# Nanobody mutations against ribosomal protein uL29

The site on large ribosomal subunit protein uL29, from the Microgenomates group, posed a problem of mixed chemistry. Its helices and loops placed leucines and an isoleucine among many acidic and basic side chains, so a binder had to cover nonpolar surface while accommodating both kinds of charge.

Target sequence: MKKDLKEIYSKTEKELRDLVKEKREELFRLNLDLRQNKLKNTRSIFNTRKEIARLLTLIREKELVLRQAPPEADRQDKTPKEAKQL

Starting nanobody (VHH): QVQLQESGGGLVQAGGSLRLSCTVSGRIGKFSTLGWFRQAAGKGREFVAAMNRSSDSTYHTDSVKGRFTISKDSAKNTMYLQMNSLKPEDTAVYYCAHSYLLTISTDEEDYANWGQGTQVTVSS

Backbone model:
Amino acid sequence: MKKDLKEIYSKTEKELRDLVKEKREELFRLNLDLRQNKLKNTRSIFNTRKEIARLLTLIREKELVLRQAPPEADRQDKTPKEAKQL
Amino acid sequence: QVQLQESGGGLVQAGGSLRLSCTVSGRIGKFSTLGWFRQAAGKGREFVAAMNRSSDSTYHTDSVKGRFTISKDSAKNTMYLQMNSLKPEDTAVYYCAHSYLLTISTDEEDYANWGQGTQVTVSS
């Protein structure tokens, strides 16, 4: 069966967004192959759609975690608390 | 568009070694999976080993763990299967396969593109 996505969960939000972009390009090419009758079965289209949805959910989860991160005590001397204005 | 070609099969004595190669042409994502399956005569095709291209994560079926090692050469777009301590039950046609999944799957239906296969025969 499929192995779990542990390493995906460790990726940064930027890495995940880059991955979504790549998966969307792959999905576009798979749909072109389907229209050209070059695709033997459509399971890769369904899998790629599900993976995009999963990645977007993970990105949102990481955004929520960042909003709940502790105050700036240990951050890199990015000084000012002014960065709280979002 | 993705094409896979295996090489390196042959006849070898039990206890011996072979290295299979899978050369990939066409566009595969850097986060996709490449895997090896095998099919013995009269049996279904079974998962052997796979790797995620970007993370170098690997997974091997239990019967080959410790004996087979999967690796890659990104400059040549080639995946390898080093098979050591070969046994007669390893005799099969070996297939290279490509999946668009981000994770390793042992289900052959998750693999979109397949090579033609290379015969490995291990004599007693």
């Amino acid at each position: 069966m499929k192995k779990d996505l542990k390493e995906i969960y460790s990726k940064t939000e930027k890495e995940l967004r880059d991955l979504v972009k790549e998966k969307r390009e792959e999905l576009f090419r798979l749909n072109l192959d389907l229209r050209q009758n070059k695709l033997k079965n459509t399971r890769s289209i369904f899998n790629t759609r599900k993976e995009i949805a999963r990645l977007l959910t993970l990105i949102r989860e990481k955004e929520l975690v960042l909003r709940q991160a502790p105050p700036e005590a240990d951050r890199q001397d990015k000084t000012p608390k002014e960065a709280k204005q979002l | 568009q993705v094409q896979l070609q295996e090489s390196g099969g042959g006849l070898v004595q039990a206890g011996g070694s072979l290295r299979l190669s899978c050369t990939v042409s066409g566009r595969i994502g850097k986060f996709s999976t490449l895997g090896w399956f095998r099919q013995a005569a009269g049996k279904g095709r079974e998962f052997v080993a796979a790797m995620n291209r970007s993370s170098d994560s690997t997974y091997h079926t239990d019967s080959v763990k410790g004996r087979f090692t999967i690796s890659k050469d990104s400059a040549k777009n080639t995946m390898y299967l080093q098979m050591n301590s070969l046994k007669p039950e390893d005799t099969a046609v070996y297939y290279c396969a490509h999946s668009y999944l981000l994770t390793i799957s042992t289900d052959e239906e998750d693999y979109a593109n397949w090579g033609q296969g290379t015969q490995v025969t291990v004599s007693s």

All structures and binding effects here were predicted, and none was measured experimentally. Numbering runs sequentially along each chain rather than following an antibody scheme. Every mutation was in the binder, and each trial was built on and compared with the parent sequence, the best design up to that point.

## R27D and I104Y

Trial 1 evaluated R27D with I104Y, and the result was a looser predicted binder than the parent sequence. In CDR1, D27 removed a like-charge pairing with target R29 but made no steady contact. In CDR3, Y104 packed against target K2 and K3 and hydrogen-bonded to the K2 backbone, but lacked I104's backbone-to-backbone bond with K3. Either loss may have mattered.

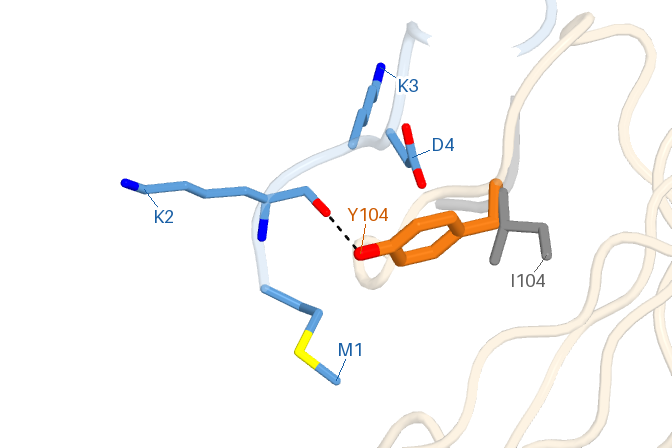
I104Y near target M1, K2, K3 and D4, with the old side chain gray, the new one orange and target residues blue. In every panel, a dashed line is a polar contact in that particular model; the description keeps to bonds found in a majority of the models.

## I104N and D110G

Where I104N and D110G were made, predicted affinity fell sharply. I104 had lain against target K3, while D110, also in CDR3, had formed a salt bridge with target R43 and a hydrogen bond to N47. The variant could not be placed reliably, so its contacts were unknown.

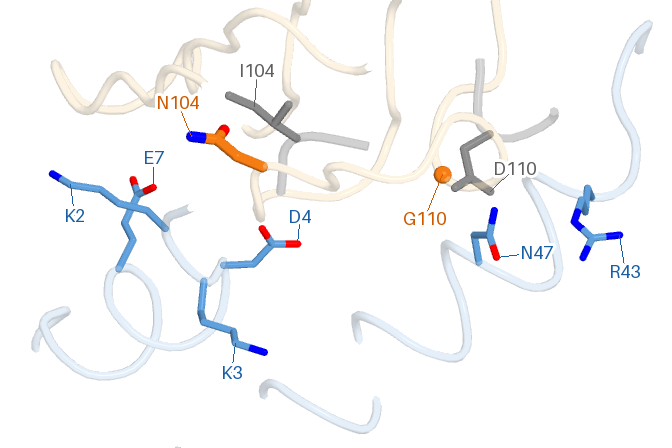
I104N and D110G with target K2, K3, D4, E7, R43 and N47.

## N52D, L102F and S105P

In models of the complex, the N52D, L102F and S105P variant bound less favorably than the parent sequence. L102 in CDR3 had nestled among target I8, L19, K23, E51 and L55, whereas N52 in CDR2 and S105 in CDR3 had only grazed the target. No dependable pose emerged, and no single mutation could be blamed.

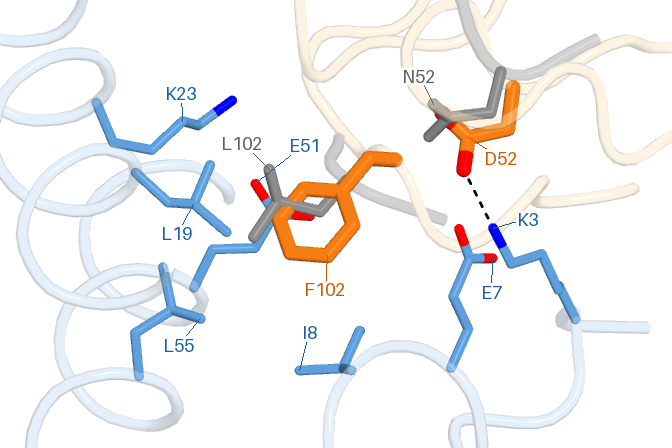
L102F and N52D with target K3, E7, I8, L19, K23, E51 and L55.

## D110G

Trial 4 tested D110G alone and gave a weaker predicted binder, again with an uncertain pose. Glycine has no carboxylate to offer target R43 and N47, which probably explained the decline. The larger drop in trial 2 suggested that I104N had added a cost of its own.

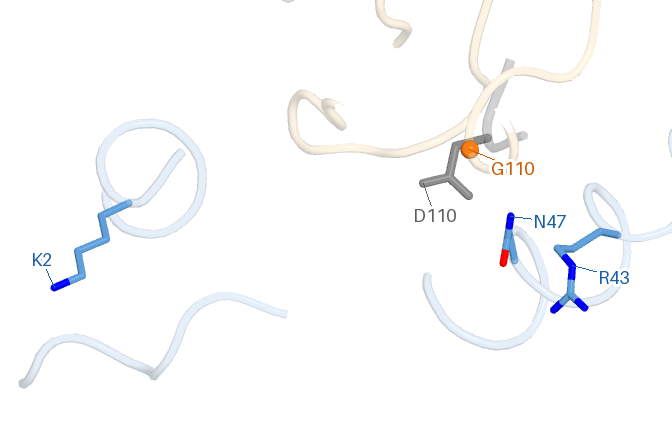
D110G with target K2, R43 and N47.

## Y59F and E109G

Where Y59F and E109G were made, predicted affinity climbed, and this variant became the parent sequence. In CDR2, F59 lost the tyrosine's contact with target K3. In CDR3, G109 traded a salt bridge with target R43 for backbone hydrogen bonds to N41 and R43. Glycine may have let the loop approach more closely, though neither mutation was tested alone.

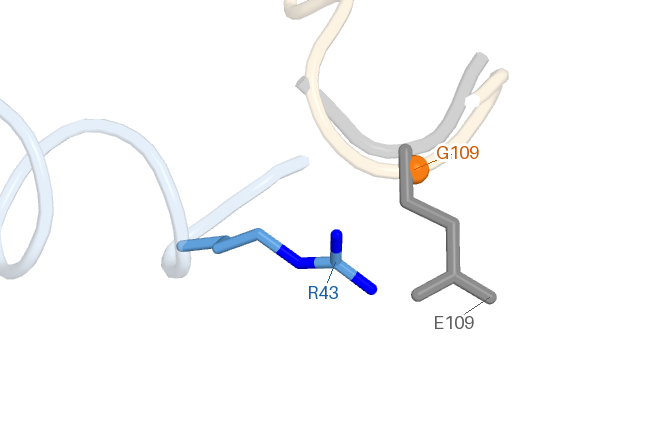
E109G beside target R43.

## G29R and F31P

In the modelled complex, the variant with G29R and F31P in CDR1 bound about as favorably as the parent sequence, which was retained. The new arginine formed salt bridges with target E22 and E25, which glycine could not. P31 kept the phenylalanine's packing on target L19 and E22. Binder L102 lost contact with L19, perhaps offsetting the new charge pairs.

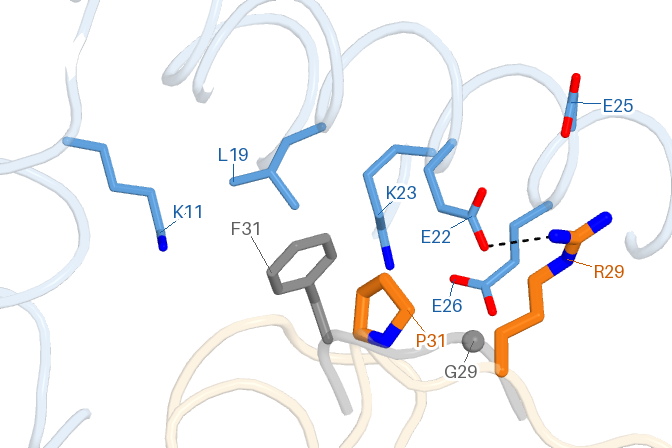
F31P and G29R with target K11, L19, E22, K23, E25 and E26.

## G29S, L101I and G109E

Trial 7 combined G29S, L101I and G109E, producing a looser predicted binder. S29 gained a backbone hydrogen bond to target E26, and I101 in CDR3 touched target K2 and N47 instead of N47 and E51. E109 regained its salt bridge with target R43, but binder D107 lost its own, suggesting that the two acids competed. Hydrogen bonds to target N41 and N47 also disappeared.

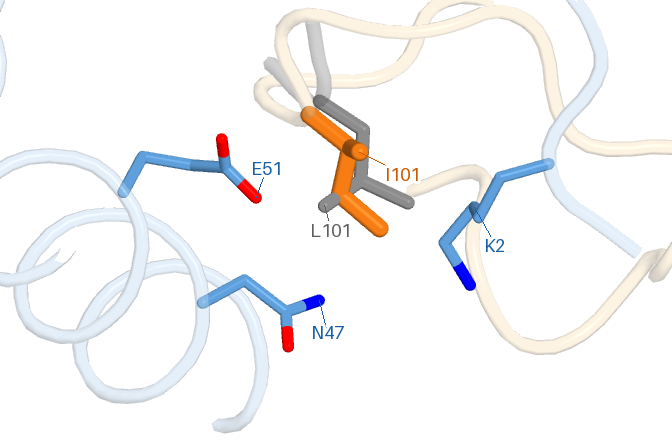
L101I with target K2, N47 and E51.

## L101I

Where L101I was made alone, predicted affinity slipped. The side chain again exchanged target E51 for K2. Although binder F31 gained a backbone hydrogen bond to target K23, binder L102 and D110 lost their bonds to target E51 and N47, respectively. Isoleucine branches next to the backbone, which may have disturbed the loop's fit.

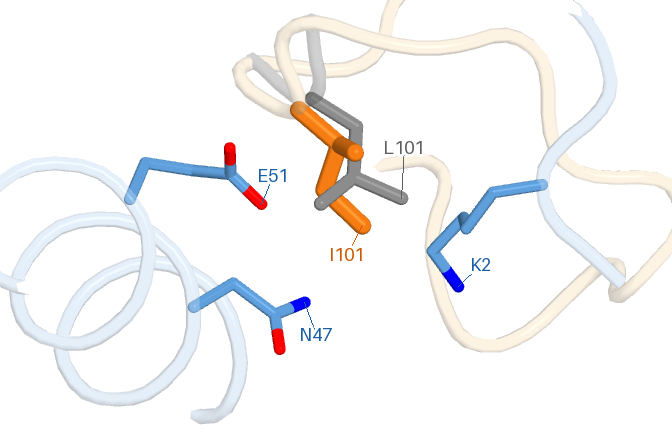
L101I alone, with target K2, N47 and E51.

## L101S

In simulations, the L101S variant bound about as well as the parent sequence and was not carried forward. Serine replaced leucine's packing on target N47 and E51 with a hydrogen bond to E51, while binder Y100 lost contact with target E26. This position apparently did not require a hydrophobic side chain.

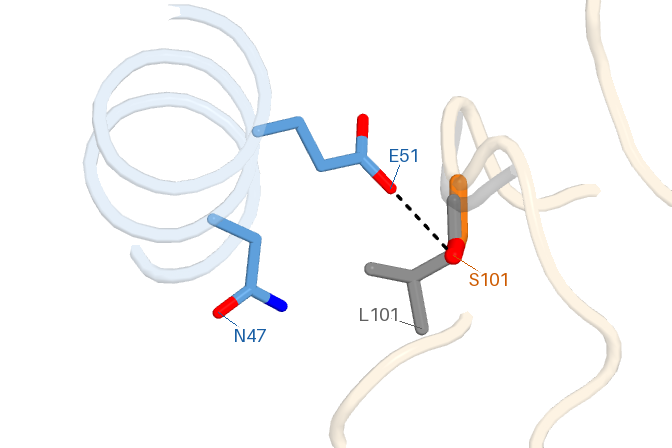
L101S with target N47 and E51.

## T103R

Trial 10 evaluated T103R in CDR3, and predicted binding was about as tight as before, leaving the parent sequence in place. Arginine packed on target D4 and L5, as threonine had, without forming a salt bridge to the aspartate. Binder N52 lost a hydrogen bond to D4.

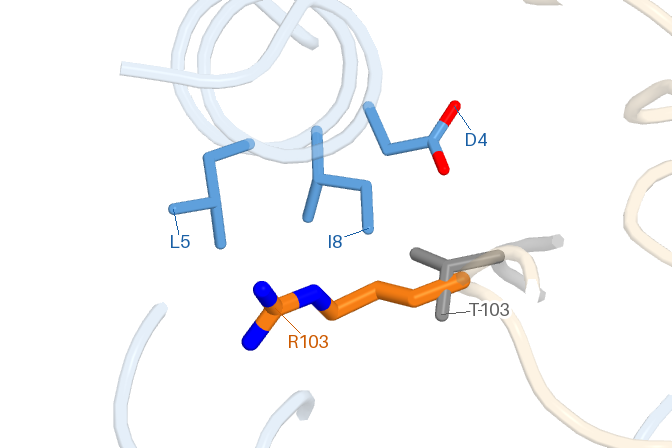
T103R with target D4, L5 and I8.

## I104T, D107F and G109F

Where I104T, D107F and G109F were made in CDR3, expected affinity declined. T104 kept a backbone hydrogen bond to target D4 and added a side-chain one. F107, however, gave up the salt bridge with target R43, and F109 leaned on R43 in place of glycine's backbone bonds to N41 and R43. That arginine seemed to prefer polar partners to rings.

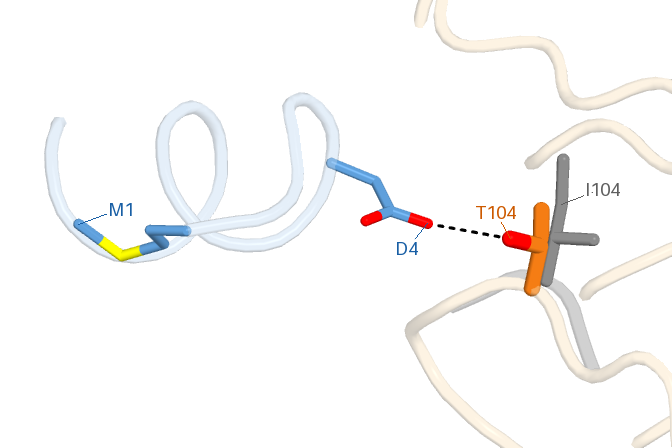
I104T with target M1 and D4.

## N52Q and T103K

In the modelled complex, the N52Q and T103K variant bound less favorably than the parent sequence. The longer Q52 lost asparagine's hydrogen bond and packing with target D4 and only brushed E7. K103 stayed against target D4 but left L5. The lost packing may have been the cost, since the same hydrogen bond had vanished without penalty in trial 10.

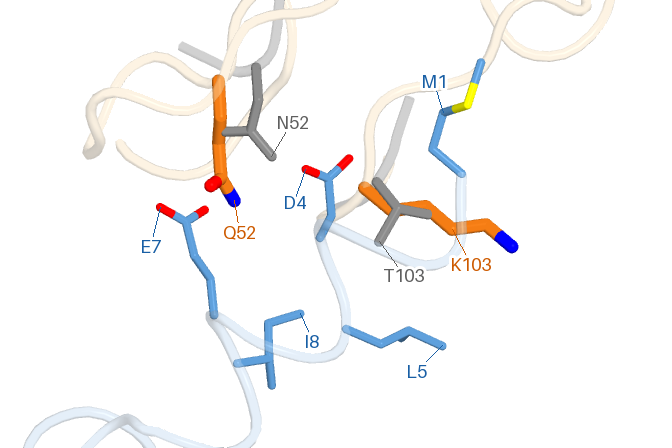
T103K and N52Q with target M1, D4, L5, E7 and I8.

## Y100A and L101D

Trial 13 paired Y100A with L101D and yielded a much looser predicted binder, with no trustworthy pose. Y100 in CDR3 had covered target E26, L30 and S44, with a backbone hydrogen bond to K23. Alanine removed the ring, and aspartate put a short acid where leucine had touched target E51. Both were plausible liabilities.

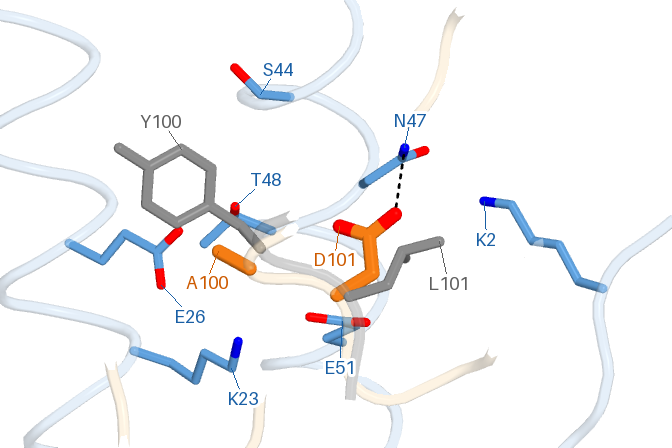
Y100A and L101D with target K2, K23, E26, S44, N47, T48 and E51.

## Y100H

Where Y100H was made, predicted affinity dropped. Histidine preserved the backbone bond to target K23 and the packing on L30, but no longer reached E26 or S44. The larger tyrosine ring probably covered this surface better.

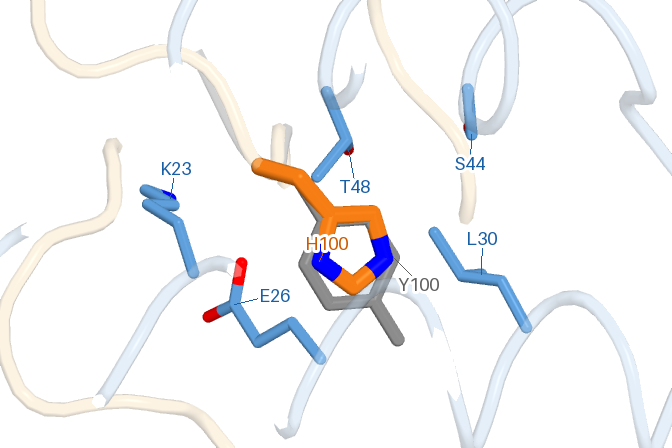
Y100H with target K23, E26, L30, S44 and T48.

## S57T

In simulations, the S57T variant bound about as favorably as the parent sequence and was set aside. This CDR2 position switched from hydrogen bonding with target D4 to packing against it, and binder D110 gained a salt bridge with target K2. The changes may have balanced out.

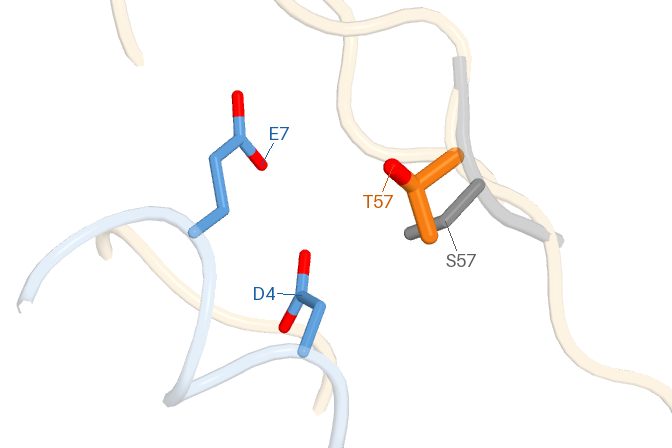
S57T with target D4 and E7.

## F31Y

Trial 16 evaluated F31Y, which gave a tighter predicted binder and became the parent sequence. Tyrosine kept the packing on target L19 and E22 and extended it to K11. The added hydroxyl may have suited this charged border, although hydrogen bonds were lost from binder N52 to target D4 and from binder Y111 to target N41.

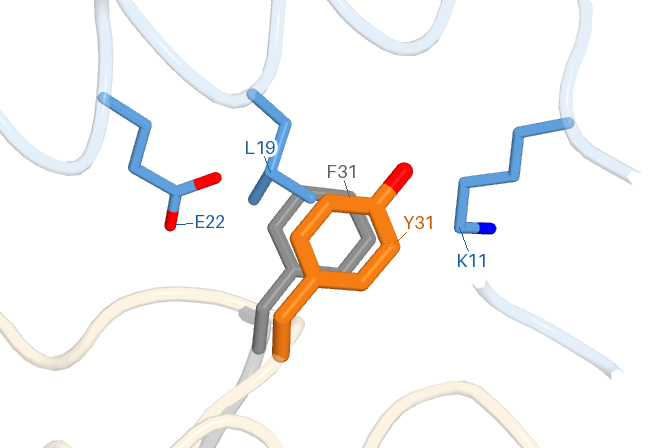
F31Y with target K11, L19 and E22.

## L101E, L102Y and T103W

Where L101E, L102Y and T103W were made, predicted affinity rose, and the variant replaced the parent sequence. E101 added a salt bridge with target K2 and a hydrogen bond to N47, despite lying near the like-charged E51. Y102 kept target I8 and L19, reached L5 and hydrogen-bonded to E7. W103 spread beyond threonine's small patch to cover target L5, I8, E51, R54 and L55.

The pose shifted, restoring the backbone pairing of binder I104 with target K3. The two rings probably buried more nonpolar surface, but the three mutations were not separated.

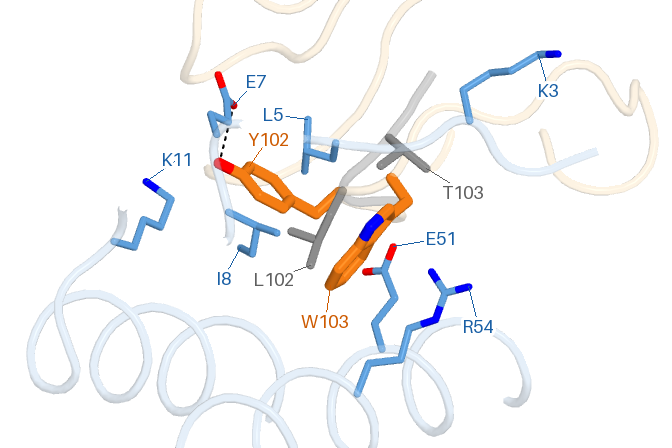
L102Y and T103W with target K3, L5, E7, I8, K11, E51 and R54.

## What the predictions favored

The best design came from trial 17 and carried F31Y, Y59F, L101E, L102Y, T103W and E109G. Its interface was modelled with confidence, and it was predicted to bind far better than the starting nanobody.

Final sequence: QVQLQESGGGLVQAGGSLRLSCTVSGRIGKYSTLGWFRQAAGKGREFVAAMNRSSDSTFHTDSVKGRFTISKDSAKNTMYLQMNSLKPEDTAVYYCAHSYEYWISTDEGDYANWGQGTQVTVSS

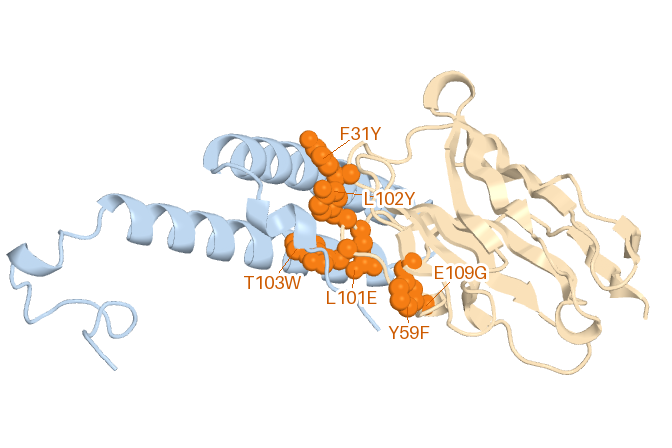
The whole final complex, with the target pale blue, the binder pale orange and side chains that differ from the start as orange spheres.

CDR3 carried most of the interface. The predictions favored a large aromatic at binder position 100, over target E26 and L30, and the combination of E101, Y102 and W103, with the rings on the patch around target L5, I8, L19 and L55. Binder I104 and T106 paired with the target's N-terminal backbone. Around target R43, the preferred arrangement was aspartate at binder positions 107 and 110 with glycine at 109. Outside CDR3, tyrosine was favored at 31, and serines at 55 and 57 hydrogen-bonded to target E7.

The predictions argued most directly against shrinking Y100, placing isoleucine at 101 or removing the D110 carboxylate. Replacing I104 or G109 also fared poorly, though only in combinations. Adding arginine at binder position 29 or 103 brought no predicted gain, so a charge that complemented the target was not enough to improve a design.